# Fitting a nanobody to the strand and helices of a receiver domain

An exposed strand flanked by helices poses a mixed chemical problem: a binder must satisfy backbone hydrogen bonds, cover nonpolar side chains and accommodate the charged and hydroxyl groups around them. Here that surface belongs to a response regulator receiver domain-containing protein from Bacteroidota, and the binder is a 124-residue nanobody. All structures and binding outcomes below are computed, not measured.

Target sequence: MLYHNILLIDDDEDDLEIFQAALQSVTSSVECKTFVKASEALLKLTSKTLIPDLIFLDLNMPVISGQEFLMTIKKDEFLRDIPVIVFSTSSSSRTAEEARNLGAHAFVTKPDNFEDFKRILKSYLGLS

Starting nanobody: QVQLVESGGGSVQAGGSLRLSCAASGSISSIANMAWFRQAPGKGREGVAVINLFTYYADAVKGRFTISQDNAKNTLYLQMNSLKPEDTAMYYCAASLFLMVGDGAYFPSLYDYWGQGTQVTVSS

Predicted complex (target, then binder):
Amino acid sequence: MLYHNILLIDDDEDDLEIFQAALQSVTSSVECKTFVKASEALLKLTSKTLIPDLIFLDLNMPVISGQEFLMTIKKDEFLRDIPVIVFSTSSSSRTAEEARNLGAHAFVTKPDNFEDFKRILKSYLGLS
Amino acid sequence: QVQLVESGGGSVQAGGSLRLSCAASGSISSIANMAWFRQAPGKGREGVAVINLFTYYADAVKGRFTISQDNAKNTLYLQMNSLKPEDTAMYYCAASLFLMVGDGAYFPSLYDYWGQGTQVTVSS
């Protein structure tokens, strides 16, 4: 298994709960830290108190947007190599192009059913 | 540096079948999405079928078209059955290094590599 420490950043606590439930249903060997505020996640990342090997990121967050988060970590010499998977409720071409241009590894429209959510997680956790 | 070459287009009567092929070469190990797009005269380029972690089809072709891959030959296929005159278009093979899941998979602007196209003409 390539990924052991996942970070999930999403201001919607219901989405955090759904993600964690789906993750727990597909694996017991992955640690997941969740943040509703990107600023708190950034503090932990820059201080190296948190060293994830994969980040799941919602773009639409108040105060610090997902775009700002992504720009900040991709400028950092040590953080820019952590793959970031963008999860979005909207799938406009502009949003997907922006995520790609900011250095996201993938762009995923949030699935509307739990089984597809599990299938996506199984796939990404197996990527080399 | 990925090169894509389509083949298999042609003319057929309504109800007929065609199989399109797209041979991929070059730095293909990094390809995350492959797709077929089509463009009818006077219209924009539209997604027909996409393959990545999932298989996606435009509503207009569901049940009639099947996308598939032969990884040993690095070839993408589109099996087109029950063809209709409205399927008449230039068909393009496309590949992206950026993984897209869901509706984003149909955005032509996110595909990095394109073939030259192969014409499909369906007569009534």

Numbering runs sequentially along each chain and follows no antibody scheme. Initially, the binder's CDR3 loop pairs with the target strand spanning Ala106 to Thr109 and reaches the helix bearing target Ser93 and Arg100. CDR2 meets another helix, around target Ile120. Each candidate modifies the working design, meaning the best so far.

## 1. F54L

Binder Phe54, in CDR2, rests against target Arg119 and Ile120. F54L is predicted to be beneficial for binding, and this candidate becomes the working design. Leucine keeps both contacts and adds target Asp116, although binder Phe98 loses target Ala104. The smaller, more flexible side chain probably fits this helix better.

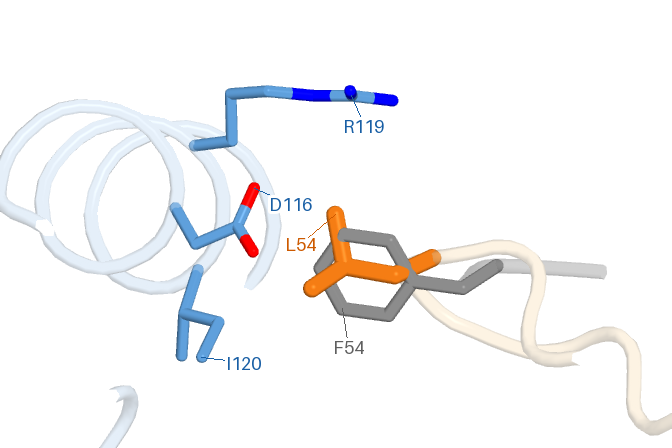
F54L, with the old side chain in gray, the new one in orange, and target Asp116, Arg119 and Ile120 in blue. The close-ups each come from a single predicted structure, whose polar contacts are dashed; only those that persist from model to model count as bonds in the text.

## 2. L97H/F107P

In CDR3, binder Leu97 grazes target Arg100, while binder Phe107 covers target Ser91, Ser92, Ser93 and Ala96. The candidate is predicted to underperform the working design and is dropped. His97 finds no stable partner, Pro107 meets target Ser93 and Glu97, and binder Tyr106 gains contacts, including a hydrogen bond to target Thr109. Proline may reshape the loop unfavorably, though either substitution could be responsible.

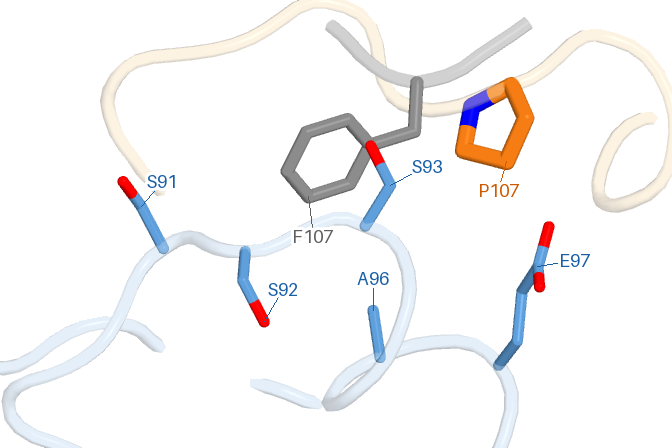
F107P beside target Ser91, Ser92, Ser93, Ala96 and Glu97.

## 3. L110M

Binder Leu110, in CDR3, lies against target Ala96 and Glu97, and its backbone hydrogen-bonds to target Arg100. Modelled engagement of the target persists about unchanged, so leucine stays. Methionine preserves these interactions and also leans on target Arg100, apparently adding little.

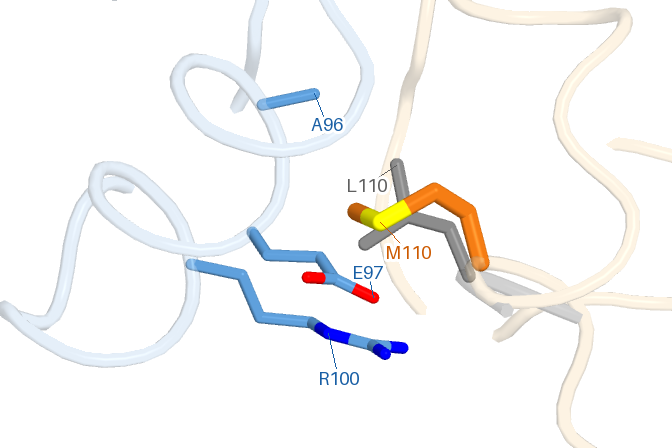
L110M beside target Ala96, Glu97 and Arg100.

## 4. L54F/F107I

Binder Leu54 touches target Asp116, Arg119 and Ile120, and binder Phe107 spans target Ser91 to Ser93 and Ala96. Predicted binding is lower, and the pair is discarded. Phe54 gives up target Asp116, while Ile107 reaches only target Ser93. Undoing the first substitution could explain the decline, leaving isoleucine's share uncertain.

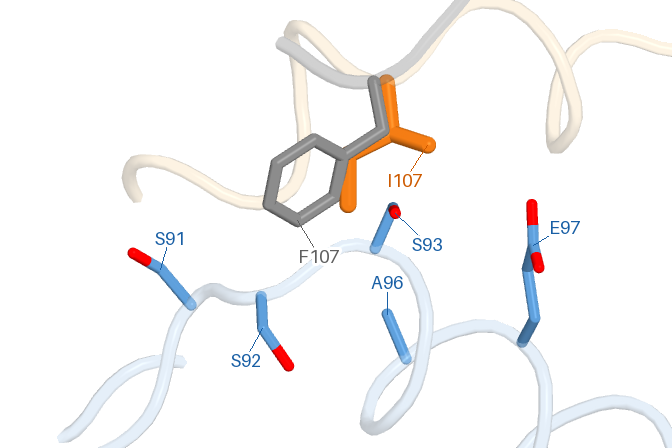
F107I with target Ser91, Ser92, Ser93, Ala96 and Glu97.

## 5. F98S/M100L/G104K

In CDR3, binder Phe98 nestles among target Arg100, His105, Ala106 and Phe107. Binder Met100 brushes target Phe107, and the backbone of binder Gly104 hydrogen-bonds to target Thr109. The computed verdict is a large loss, and the working design stands. No reliable pose emerges to explain it, but removing the aromatic ring between helix and strand is a plausible cause.

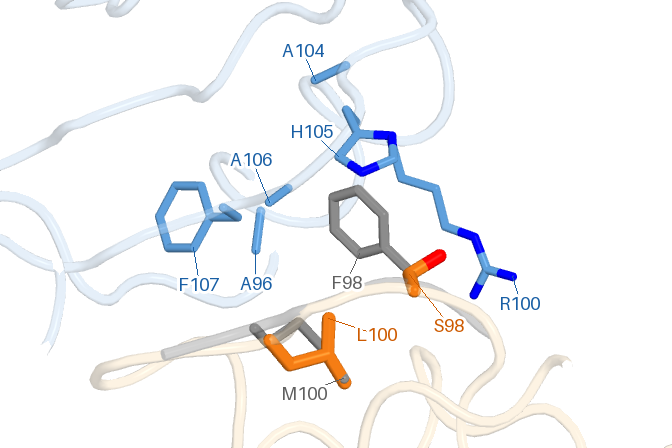
F98S/M100L laid onto the earlier design's pose, with target Ala96, Arg100 and Ala104 to Phe107.

## 6. L99I/V101L/D103H

Binder Leu99 and Val101 pair backbone to backbone with the target strand. The leucine also touches target Ala106 and Tyr124, the valine target Val108 and Ile120, and binder Asp103 target Ser91. The model expects binding to hold, and nothing is carried forward. Ile99 loses target Tyr124 and Leu101 loses target Ile120, while His103 still meets target Ser91. The backbone hydrogen bonds survive, which may explain the tolerance.

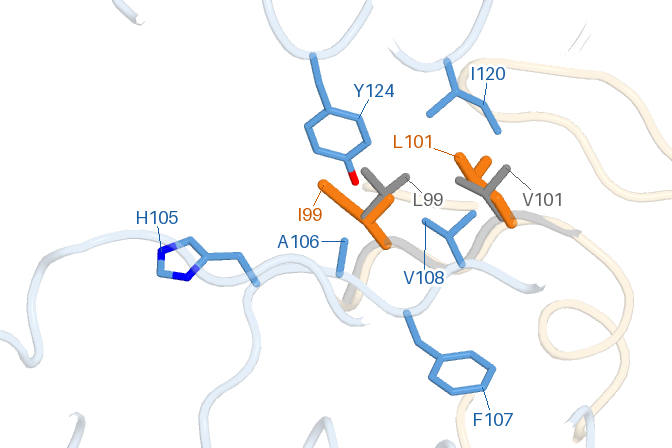
L99I/V101L with target His105 to Val108, Ile120 and Tyr124.

## 7. L54F/S96Y/L110I

Binder Leu54 sits on target Asp116, Arg119 and Ile120. In CDR3, Ser96 skims target Arg100, and Leu110 contacts target Ala96, Glu97 and Arg100. The combination is predicted to be strongly detrimental to binding and is rejected. The complex cannot be placed with confidence. A bulky tyrosine or a β-branched isoleucine might disturb CDR3, compounding the return to Phe54.

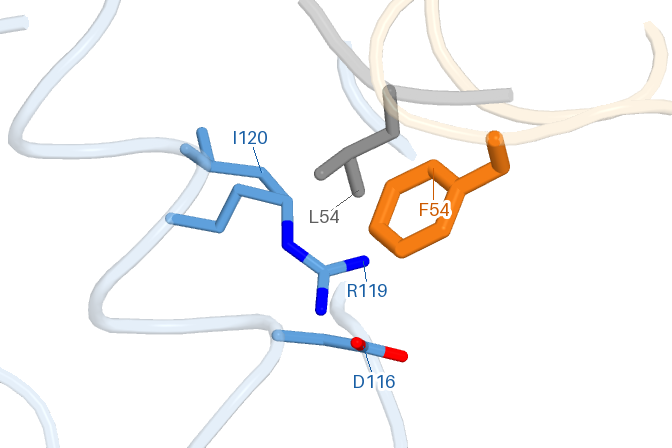
L54F beside target Asp116, Arg119 and Ile120.

## 8. L53Q/L110M

Binder Leu53, in CDR2, lies against target Ser123 and Tyr124, while binder Leu110 meets target Ala96, Glu97 and Arg100. This candidate is predicted to outbind the working design by a wide margin and replaces it. Gln53 keeps the same neighbors, and Met110 adds packing against target Arg100. Binder Asn52 now touches and hydrogen-bonds to target Tyr124, and binder Phe98 regains target Ala104. Since L110M alone is neutral, glutamine probably drives the gain, perhaps because its amide suits these hydroxyl-bearing neighbors and lets CDR2 settle.

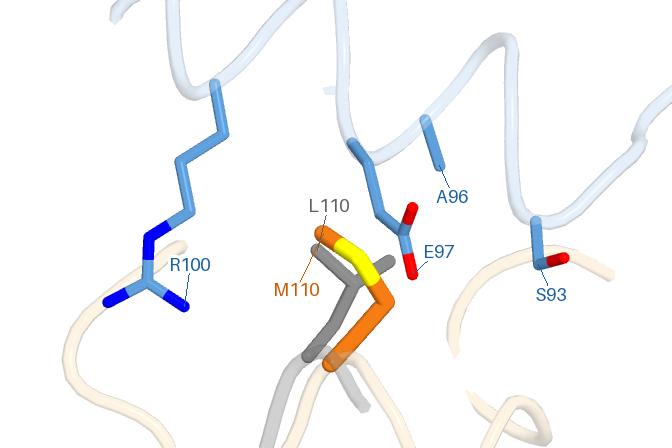
L110M with target Ser93, Ala96, Glu97 and Arg100.

## 9. Q53Y/L54T

Binder Gln53 and Leu54 both now touch target Ser123 and Tyr124, and the leucine also reaches target Arg119. Predicted engagement wanes sharply, so neither substitution is kept. The pose shifts: Tyr53 retains only target Ser123, Thr54 hardly reaches target Arg119, and binder Asn52 parts from target Tyr124. Enlarging one side chain while shortening its neighbor seems to unseat CDR2.

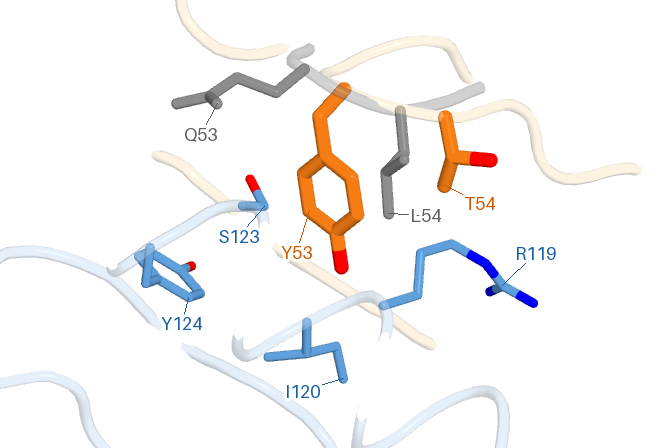
Q53Y/L54T with target Arg119, Ile120, Ser123 and Tyr124.

## 10. N52Y

Binder Asn52 rests against target Tyr124 and hydrogen-bonds to it. For N52Y, computed binding is lower, and asparagine stays. Tyr52 merely grazes target Ser123, and binder Gln53 also loses target Tyr124. This lone substitution suggests that a short amide reaches a bonding geometry that the long phenol cannot.

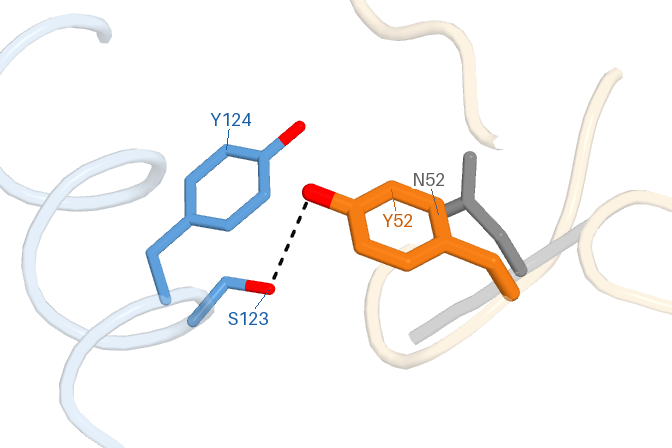
N52Y beside target Ser123 and Tyr124.

## 11. Q53V/F98W

Binder Gln53 contacts target Ser123 and Tyr124, and binder Phe98 contacts target Arg100 and Ala104 to Phe107. The predicted verdict is a heavy loss, and the pair is dropped. Trp98 adds target Ala96 and Ala99 and hydrogen-bonds to the target backbone at Ala104 and His105. Val53, however, trades target Tyr124 for Ile120, while binder Asn52 loses target Tyr124 and binder Leu54 loses target Ser123. The CDR2 disruption may outweigh anything tryptophan offers.

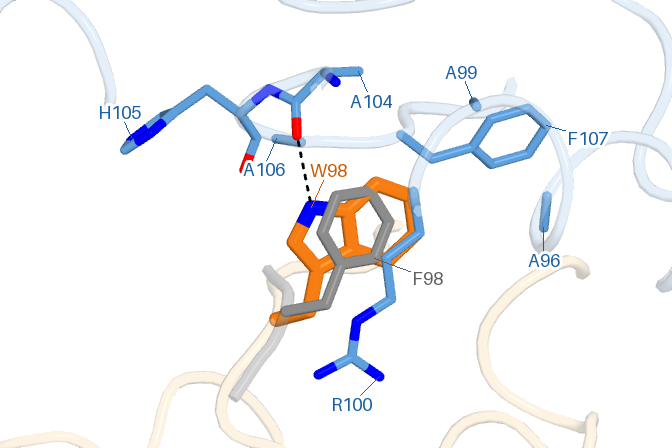
F98W among target Ala96, Ala99, Arg100 and Ala104 to Phe107.

## 12. Q53L/L54F

Binder Gln53 and Leu54, which share target Ser123 and Tyr124, revert to their starting identities. The model expects binding to fall steeply, and the working design is retained. Leu53 keeps both neighbors, but Phe54 lies on target Arg119 and Ile120, and binder Asn52 and Val101 lose target Tyr124. The more hydrophobic loop apparently fails to support the arrangement around that tyrosine.

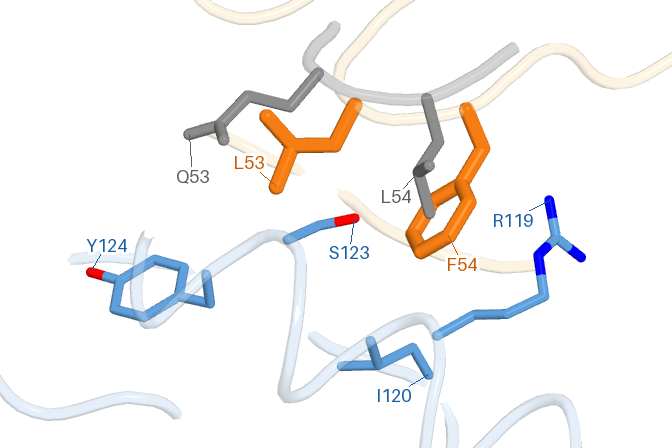
Q53L/L54F with target Arg119, Ile120, Ser123 and Tyr124.

## 13. V101L/D103E/M110L

Binder Val101 pairs with the strand and touches target Val108, Ile120 and Tyr124. Binder Asp103 bonds through its backbone to target Thr109, and binder Met110 covers target Ala96, Glu97 and Arg100. The set is predicted to be detrimental to binding and is not adopted. Leu101 stays paired but loses target Ile120 and Tyr124, Glu103 only brushes target Thr109, and Leu110 stops packing against target Arg100. Binder Asn52 and Gln53 also lose target Tyr124, suggesting that conservative CDR3 changes can propagate to CDR2.

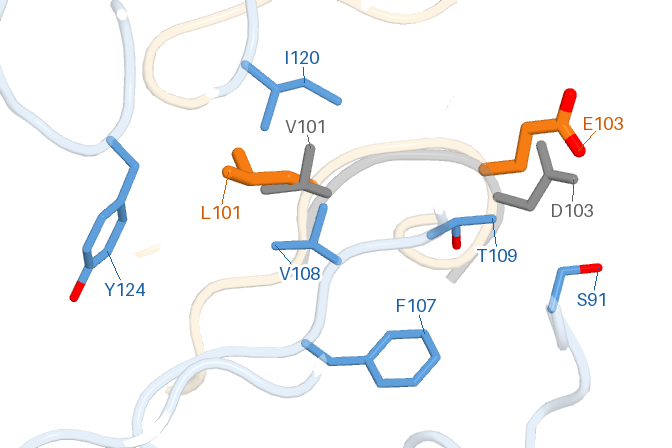
V101L/D103E with target Ser91, Phe107 to Thr109, Ile120 and Tyr124.

## 14. Y56I/F98M/G102A

Binder Tyr56, in CDR2, hydrogen-bonds to target Tyr124. Binder Phe98 lies between target Arg100 and the strand, and binder Gly102 skims target Thr109. The candidate is predicted to fall far short of the working design and is set aside. Without a trustworthy pose, the cause stays open: a hydrogen bond, aromatic packing and glycine's flexibility are all at stake.

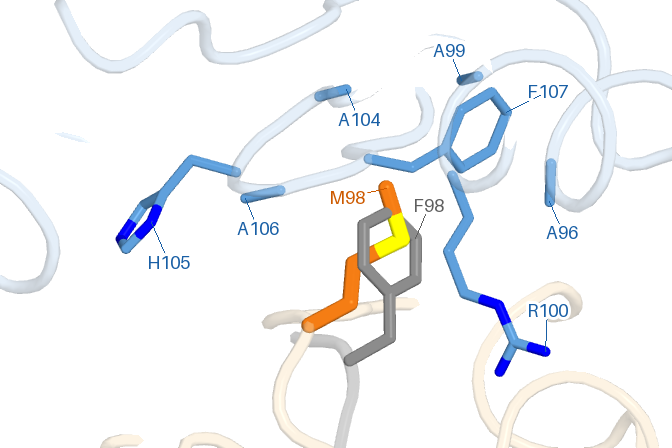
F98M among target Ala96, Ala99, Arg100 and Ala104 to Phe107.

## 15. S96L/M100L/F107D

Binder Ser96 and Met100 lightly touch target Arg100 and Phe107, respectively. The binder's own Phe107 covers target Ser91 to Ser93 and Ala96. Predicted engagement intensifies, and all three substitutions enter the working design. Leu96 remains peripheral, Leu100 settles against target Phe107, and Asp107 hydrogen-bonds to target Ser93. Binder Gln53 and Val101 gain hydrogen bonds to target Ser123 and Thr109, respectively, while some packing is lost. A carboxylate plausibly suits the serine-rich patch, and leucine the aromatic ring, but neither effect is isolated.

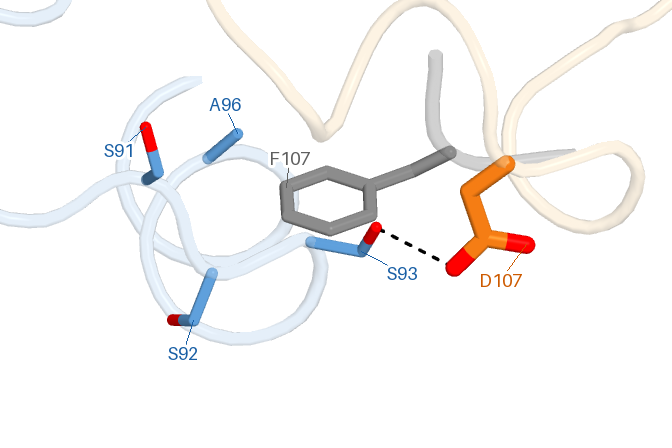
F107D beside target Ser91, Ser92, Ser93 and Ala96.

## 16. F98R/D107T

Binder Phe98 sits against target Arg100 and His105 to Phe107, while binder Asp107 hydrogen-bonds to target Ser93. Expected binding is much lower, and the pair is rejected. No dependable pose is available. Arginine would bring positive charge into a partly nonpolar site beside target Arg100, a likely penalty, though losing the aspartate may contribute.

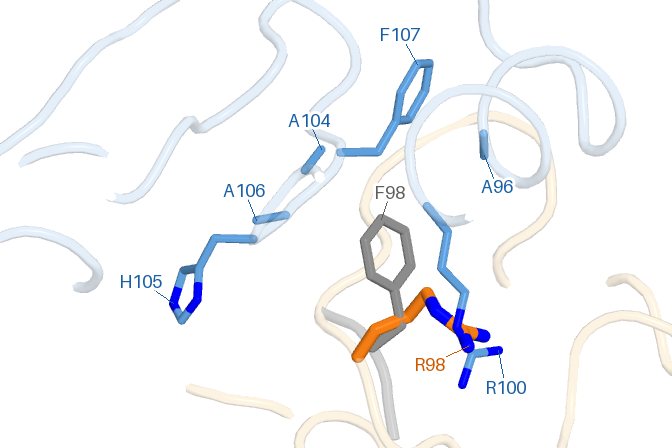
F98R laid onto the earlier design's pose, with target Ala96, Arg100 and Ala104 to Phe107.

## 17. L54W/V101S/M110Q

Binder Leu54 touches target Arg119, Ile120 and Ser123, strand-paired binder Val101 touches target Val108 and Tyr124, and binder Met110 touches target Ser93, Ala96 and Glu97. The modelled verdict is a large loss, so the working design stays. The pose is too uncertain to read. Tryptophan may crowd the helix, while serine and glutamine may weaken nonpolar packing.

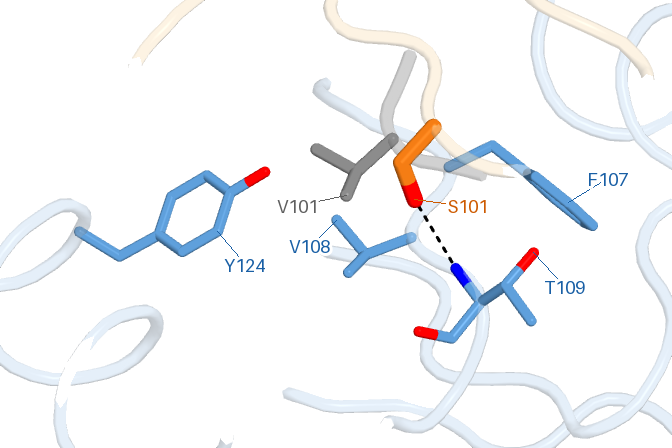
V101S with target Phe107, Val108, Thr109 and Tyr124.

## 18. L99I/D103S/M110L

Strand-paired binder Leu99 meets target Ala106 and Tyr124, binder Asp103 meets target Ser91, and binder Met110 meets target Ser93, Ala96 and Glu97. The model expects binding to fall sharply, and the candidate is discarded. Ile99 adds target His105 and Ser103 hydrogen-bonds to target Ser91, but Leu110 loses target Ala96. Target Tyr124 also loses its hydrogen bond with binder Asn52 and its contact with binder Gln53, which may matter more than the local gains.

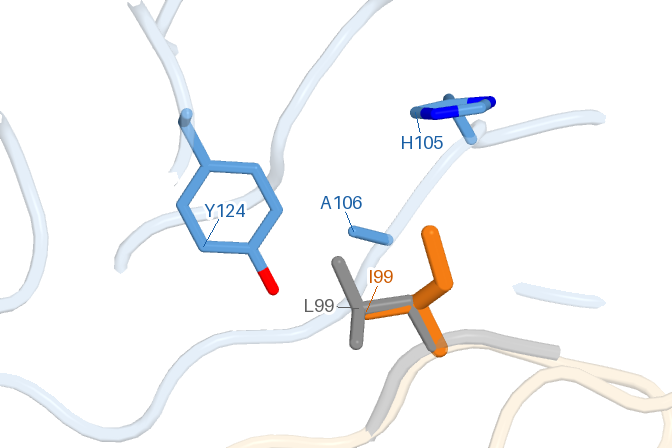
L99I beside target His105, Ala106 and Tyr124.

## What the target wants from a binder

The best design overall is candidate 15, which carries L53Q/F54L/S96L/M100L/F107D/L110M. It is predicted to bind far better than the starting nanobody, with a confidently modelled interface.

Final sequence: QVQLVESGGGSVQAGGSLRLSCAASGSISSIANMAWFRQAPGKGREGVAVINQLTYYADAVKGRFTISQDNAKNTLYLQMNSLKPEDTAMYYCAALLFLLVGDGAYDPSMYDYWGQGTQVTVSS

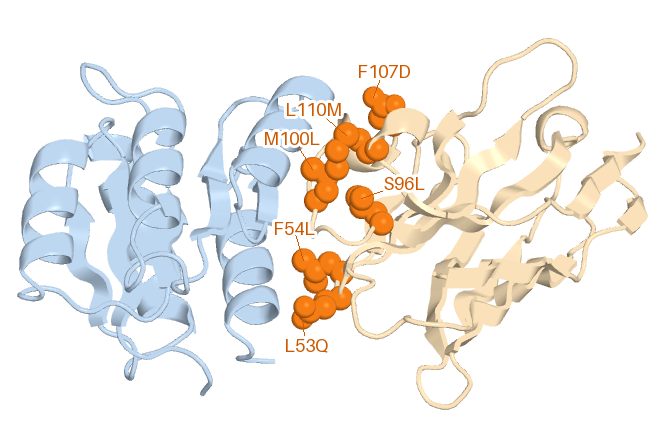
The whole final complex, with the target in pale blue, the binder in pale orange and side chains that differ from the start as orange spheres.

The predictions favor a CDR3 that pairs with the backbone of target Phe107 and Thr109 through binder Leu99 and Val101, supported by nonpolar Phe98 and Leu100. Every candidate replacing binder Phe98 fares far worse, although each also carries other substitutions. Around this core, the favored design places binder Asp107 at target Ser93, binder Met110 along the same helix, and binder Asp112, never varied, in a salt bridge with target Arg100.

In CDR2, the predictions favor amides at binder positions 52 and 53, facing target Ser123 and Tyr124, and a medium-sized aliphatic side chain, leucine, at 54. They argue against aromatic bulk at these positions, and against combinations that put polar side chains at binder 98 or 101. Once binder Asn52 hydrogen-bonds to target Tyr124, every candidate that loses this bond is predicted to bind less well, even when it gains contacts elsewhere.